# Substitutions in a minibinder against an Actinomycetes glycolipid-binding protein

The target was a glycolipid-binding protein from Actinomycetes.

Target sequence: MAQDASYIWHGVETPSTERLRLTAADRIDVRSTVEVGDQRYDYAVELDSEWVFRALTIRTRDGRGLLLRRDTDGAWFADDEPRPDLAGAVDIDLSFSPFTNTLPIRRLNLPPRSSAEIVTAYVESPSLRVLPDPQRYTRLAPDTYLYESLDSDFTRRITVDPNGFVVDYPGLFRAGGGSALEG

Starting binder sequence: SKEEELEEMVEILEEKIKKSPELALLSGKLLRKLKAALARLKSGGEVSDEEMEELSEIFEEQIDAN

Predicted starting complex, target first:
Amino acid sequence: MAQDASYIWHGVETPSTERLRLTAADRIDVRSTVEVGDQRYDYAVELDSEWVFRALTIRTRDGRGLLLRRDTDGAWFADDEPRPDLAGAVDIDLSFSPFTNTLPIRRLNLPPRSSAEIVTAYVESPSLRVLPDPQRYTRLAPDTYLYESLDSDFTRRITVDPNGFVVDYPGLFRAGGGSALEG
Amino acid sequence: SKEEELEEMVEILEEKIKKSPELALLSGKLLRKLKAALARLKSGGEVSDEEMEELSEIFEEQIDAN
């Protein structure tokens, strides 16, 4: 039985609004629109039922786009070009959305007070370039994770709802009214 | 030099963020990566040619995209 959810996020220090729809059945399908200043990103994500990334499409208002996918052998392709530099990454990370923080949170399912170091396929915006990005997640409490960049000094305590979706990403994002799981 | 190139990229990106605050969200990680690479060089570490090329290409595309 498919389940639907809707989420809204606002930028804290940057004028942005995201409206995301998620459908969970035999796989997870996500569609979202993000307005950031005068920029707009429409994106869709396909995950398997265990929150493992398969495909991302992005379209911008001005007609630019990205197709990013990871096959079952873990090989990455950006606009059909092989990306061996992304080997070892499992999750994507979008600069304009906290939705992608849920991917490692759900996939890793960290025990209390444990950590994992990961590499993401990070999508830089507005360029839509993709690069490997080393990170560490530490579960500090049932609803709280420490995010650490491993190639800079950036760290943040991220608060999530019971389903692992971001409620508060200090300085960057906050959940808006209307964020809820449906059905 | 790599240090001079990184310093220039940081300066340019910081100026663009001042003029377009939405870039703090969109390009903030690039800025942090540039600053971390620069700090590594200033403390006697290394930045590979591959890392420099990658950062430079992303930076150039960010400048062109804005």

All structures, and the effect of every substitution, were inferred from computational predictions rather than measured.

## Round 1: R32->W

R32->W, in binder helix 2, was expected to hurt. The arginine had rested against target F154, whereas the tryptophan variant could not be placed with confidence. An aromatic pairing is chemically reasonable, but the rigid indole may have fitted less easily than a flexible, charged side chain. The starting sequence remained the working design.

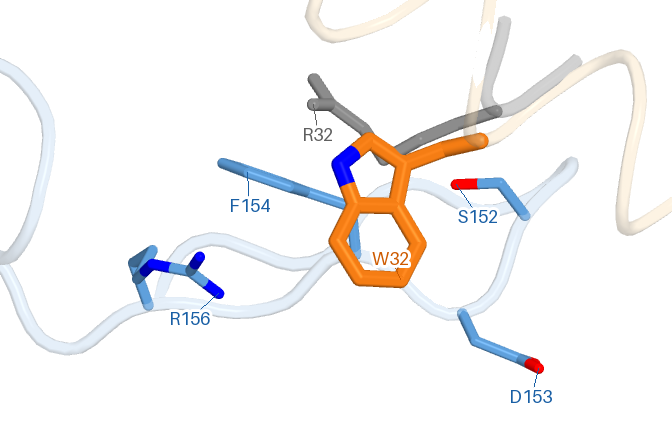
Binder R32->W, with the old side chain in gray, the new one in orange, and target S152, D153, F154 and R156 in blue. In every panel, a dashed line is a polar contact in that particular model; the text follows the consensus of the predictions, so the two can differ.

## Round 2: R32->L

At the same position, R32->L was predicted to hurt and was dropped. No reliable binding pose emerged to show whether leucine still reached target F154. With two different hydrophobic replacements disfavored, arginine's charge or reach probably mattered here.

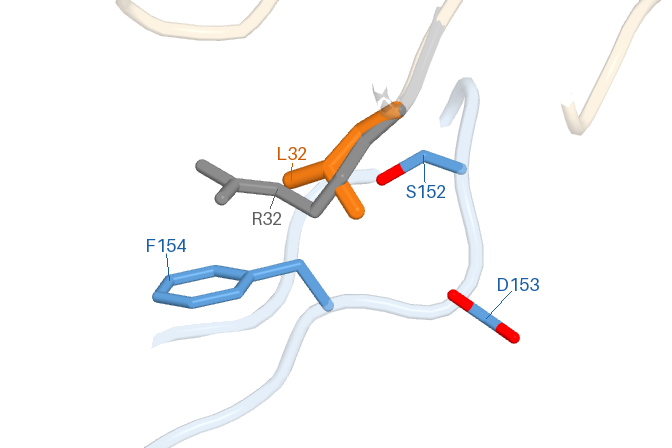
Binder R32->L beside target S152, D153 and F154.

## Round 3: S27->P

The prediction for S27->P in helix 2 was that it would hurt. Serine had only grazed target E124, S125 and P126, yet the proline variant had no dependable pose and was discarded. Proline lacks the backbone amide hydrogen that a helix uses, so it may have distorted the segment carrying much of the interface.

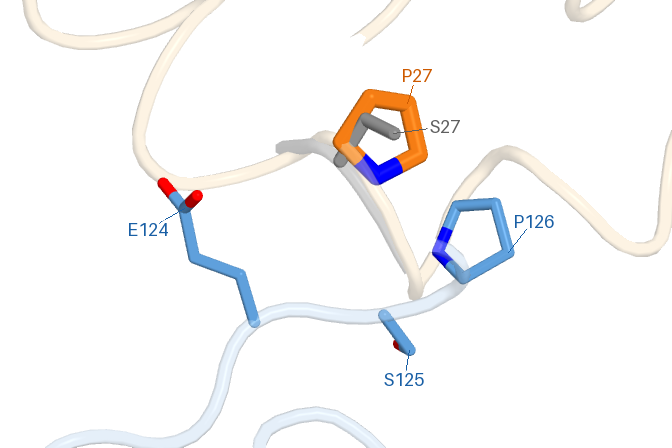
Binder S27->P near target E124, S125 and P126.

## Round 4: L26->P

One residue earlier, L26->P was expected to hurt, so leucine stayed. It had nestled against target V36, S125 and P126, and with proline the binder's placement became uncertain. Lost hydrophobic contact and a disturbed helix were both plausible causes.

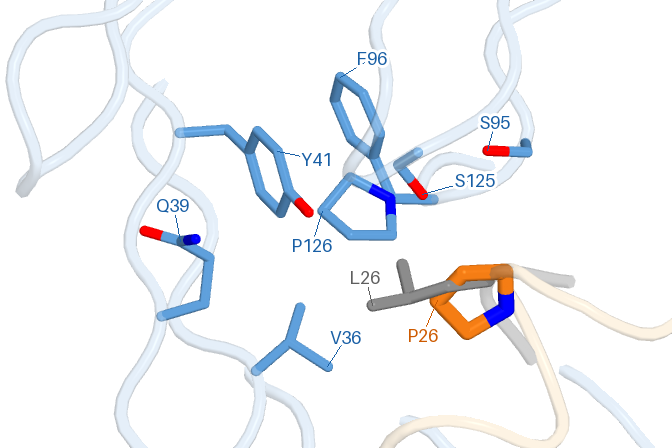
Binder L26->P among target residues including V36, Y41, S125 and P126.

## Round 5: L26->E + A36->M

Together, L26->E + A36->M in helix 2 were predicted to hurt badly, and neither was kept. Binder L26 had touched target V36, S125 and P126, and binder A36 had lain against target S152. The variant gave no trustworthy pose. Glutamate may have buried a charge, or methionine may have crowded a tight spot, but the effects could not be separated.

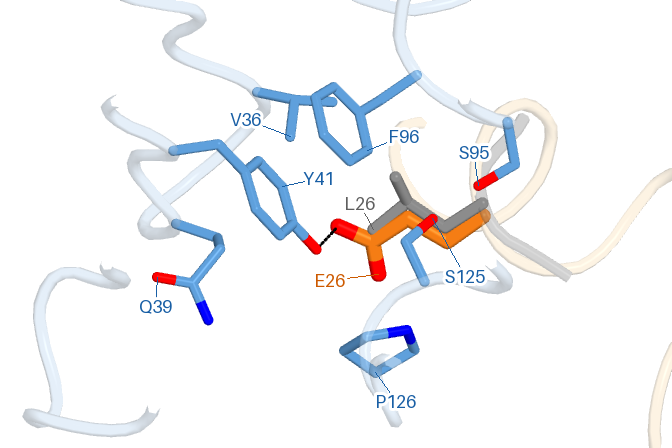
Binder L26->E with target V36, Y41, F96, S125 and P126.

## Round 6: L25->Y

L25->Y, also in helix 2, was expected to hurt and was set aside. Leucine had sat against target T14 and F173, while the complex with tyrosine was too uncertain to interpret. The larger ring and its polar hydroxyl may not have suited that space.

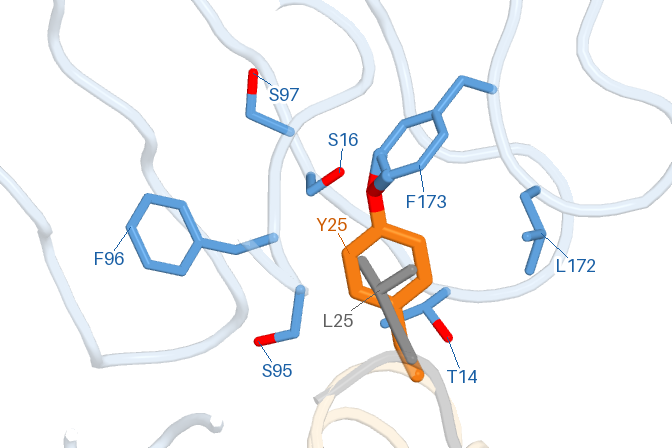
Binder L25->Y near target T14, F96, L172 and F173.

## Round 7: Q62->D

In helix 3, Q62->D was expected to help, and it entered the working design. Glutamine had leaned on target E124 and hydrogen-bonded to both that residue and the S125 backbone. Aspartate instead met target P126 and formed a hydrogen bond with the S127 backbone.

The shorter side chain seemed to suit this target loop well enough to offset two apparent costs: its negative charge lay near target E124, and binder L26 lost contact with target P126.

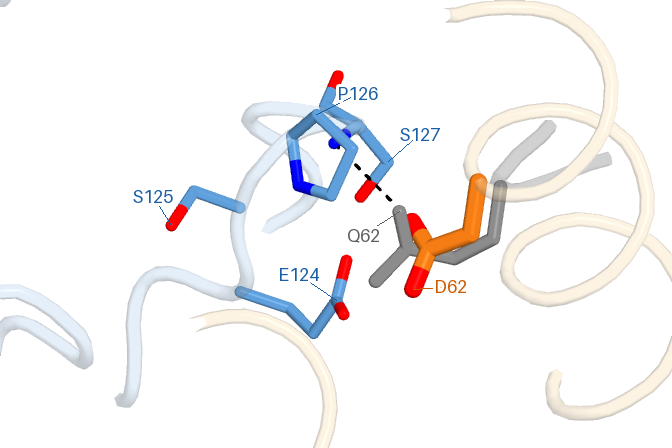
Binder Q62->D alongside target E124, S125, P126 and S127.

## Round 8: E22->M + K29->V

The helix 2 pair E22->M + K29->V was predicted to hurt substantially and was rejected. Methionine preserved the glutamate's contacts with target V36 and G37. The lysine had made salt bridges to target D93 and D133, a hydrogen bond to Y147 and contact with Y122, of which valine kept only the last.

Elsewhere, binder E54 gained contact with target L131 and no longer lay near the like charge of target D85. Loss of the lysine's polar network was the likeliest cause of the decline, although neither substitution was tested alone.

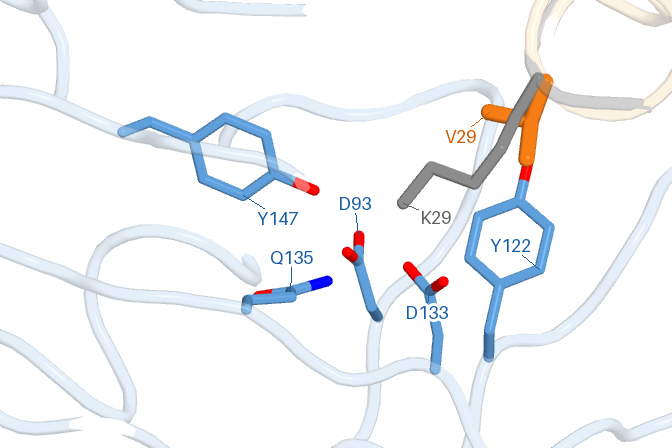
Binder K29->V with target D93, Y122, D133, Q135 and Y147.

## Round 9: R32->Q + I58->K

Combining R32->Q + I58->K, in helices 2 and 3 respectively, was expected to hurt severely, leaving the working design unchanged. Arginine had contacted target F154, and isoleucine had lain across target E124, R129 and L131. No convincing arrangement was found for the variant. Lysine may have been repelled by target R129, and removing binder R32 had already proved unfavorable, so both could have contributed.

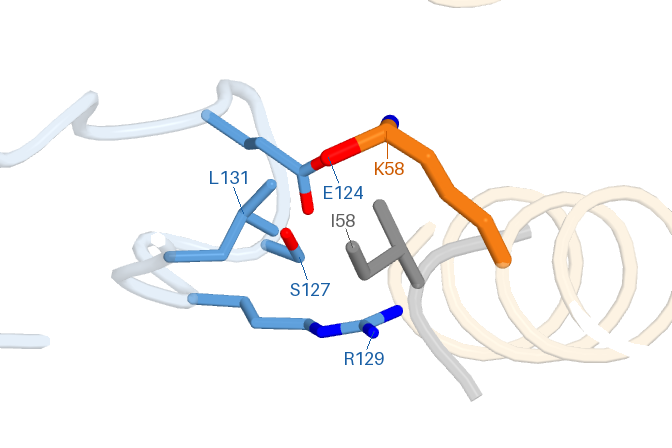
Binder I58->K near target E124, S127, R129 and L131.

## Round 10: E61->D + N66->A

E61->D + N66->A, in helix 3 and the binder's terminal loop, were predicted to help, and both were carried forward. Aspartate retained the glutamate's salt bridge and close contact with target R129 but gave up its contact with S127. Alanine just brushed target P126, where asparagine had lacked a steady partner.

Binder D62 also settled against target E124, and binder E54 was no longer close to negatively charged target D85. The end of the helix may have seated better, but the contacts did not single out either substitution.

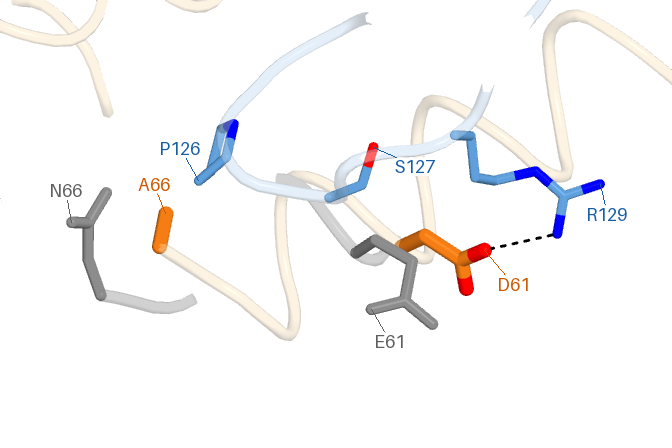
Binder E61->D + N66->A beside target P126, S127 and R129.

## Round 11: I58->T

Expected to help, I58->T in helix 3 joined the working design. Like isoleucine, threonine touched target E124 and R129, but it traded contact with L131 for a hydrogen bond to R129. Binder E54 picked up target L131, while binder D61 no longer pressed against target R129. A small hydroxyl-bearing side chain plausibly suited these charged neighbors better than a purely hydrophobic one.

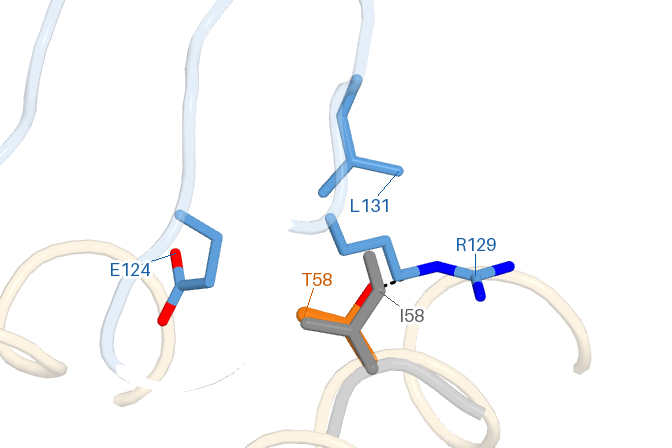
Binder I58->T with target E124, R129 and L131.

## Round 12: L23->Y + S27->M

Back in helix 2, L23->Y + S27->M were predicted to help and were adopted. Leucine had touched target P126, and serine had by now formed a hydrogen bond with the target S125 backbone. Afterward, tyrosine hydrogen-bonded to target Q39 and methionine took over the P126 contact. Binder E22 also reached target P15, though it came near the like charge of target D38.

The pair may have worked by adding a polar anchor while keeping the proline covered. Neither substitution could be credited alone.

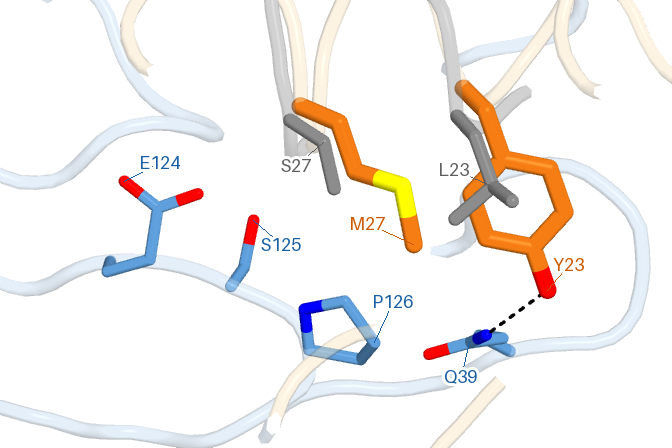
Binder L23->Y + S27->M near target Q39, E124, S125 and P126.

## Round 13: T58->I

The helix 3 reversal T58->I was expected to hurt, so threonine remained. Isoleucine recovered contact with target L131 but could not hydrogen-bond to R129, and binder E54 lost its own contact with target L131. This agreed with round 11 and suggested that the preference for threonine had survived the changes in helix 2.

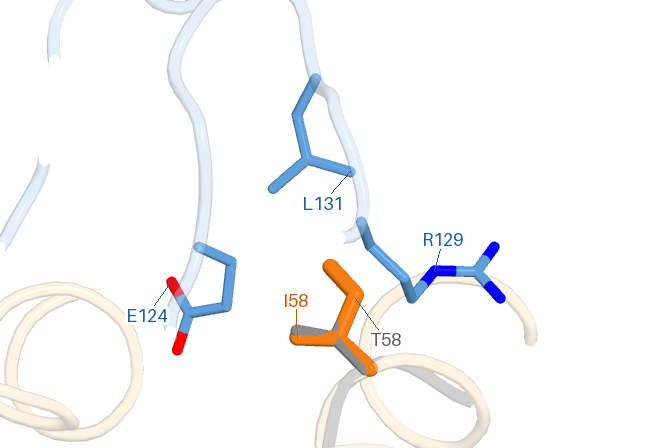
Binder T58->I beside target E124, R129 and L131.

## Round 14: K18->E + E22->Q

K18->E + E22->Q were predicted to make little difference and were not retained. Binder position 18, in helix 1, had no consistent target partner with either charge. In helix 2, glutamine kept the contacts with target P15, V36 and G37 and replaced the like-charge pairing with D38 by a hydrogen bond. That apparently better chemistry brought no overall gain.

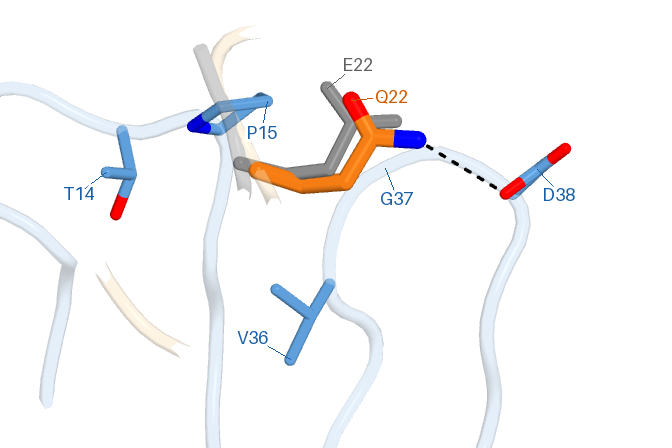
Binder E22->Q with target T14, P15, V36, G37 and D38.

## Round 15: E22->Q

On its own, E22->Q was expected neither to help nor to hurt, and glutamate stayed. Glutamine again hydrogen-bonded to target D38 and preserved the contacts with P15, V36 and G37. It was therefore unlikely that K18->E had masked a benefit. Water may have screened the original repulsion, leaving little to gain by removing it.

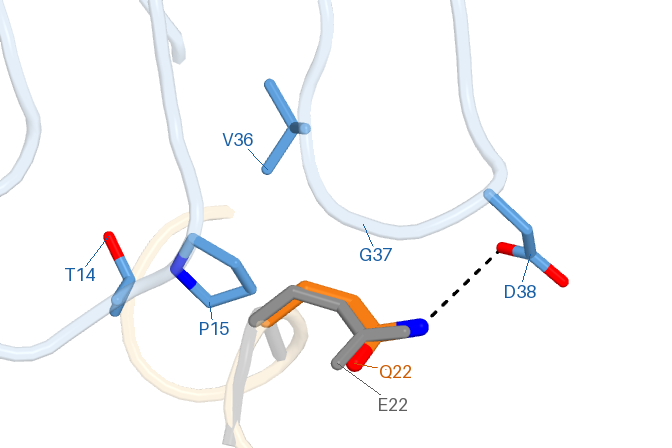
Binder E22->Q near target P15, V36, G37 and D38.

## Round 16: E54->M + E57->A

No appreciable change was predicted for E54->M + E57->A in helix 3, and the working design stood. Both glutamates had formed salt bridges with target R129. Methionine kept only the contact with target L131, and alanine scarcely reached R129, while binder K29 gained a salt bridge to target D93. The lost bridges may have been dispensable because binder T58 and D61 also engaged that arginine, or gains and losses may have cancelled.

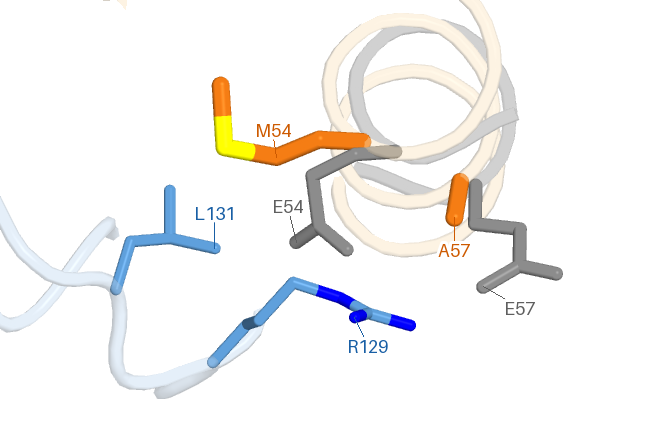
Binder E54->M + E57->A beside target R129 and L131.

## The final design

The best design came from round 12 and carried L23->Y + S27->M + I58->T + E61->D + Q62->D + N66->A. Its interface was confidently modelled, and together the substitutions were expected to help greatly relative to the start.

Final binder sequence: SKEEELEEMVEILEEKIKKSPEYALLMGKLLRKLKAALARLKSGGEVSDEEMEELSETFEDDIDAA

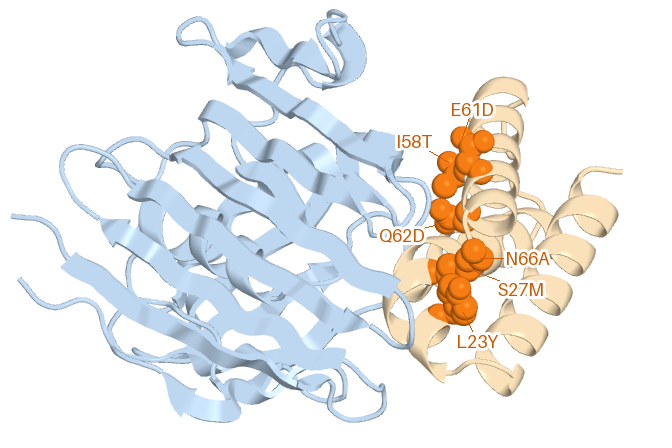
The final complex, with the target in pale blue, the binder in pale orange and the side chains that differ from the start as orange spheres.

## What the predictions favored

On binder helix 2, the predictions favored keeping leucine at positions 25 and 26, the first against target T14 and F173 and the second against V36, Y41 and S125. Further along, the best design kept long basic side chains: binder K29 at target Y122, D133 and Y147, and binder R32 at target F154. Binder K33 bridged target D133 and D151 but was never varied. Binder Y23 and M27 were favored as a pair, offering a hydrogen bond to target Q39 and nonpolar cover for P126.

On helix 3, short polar side chains were preferred, with binder T58 bonding to target R129 and binder D62 to target S127. Binder D61, favored together with A66, kept a salt bridge to target R129. Binder positions 18, 22, 54 and 57 tolerated some changes without benefit.

The predictions argued against proline at binder positions 26 or 27, tyrosine at 25, tryptophan or leucine at 32, and a return to isoleucine at 58. The largest losses came from pairs that included an acid at 26, removal of the lysine at 29, or a positive charge at 58, so these choices warranted caution even though none was tested alone.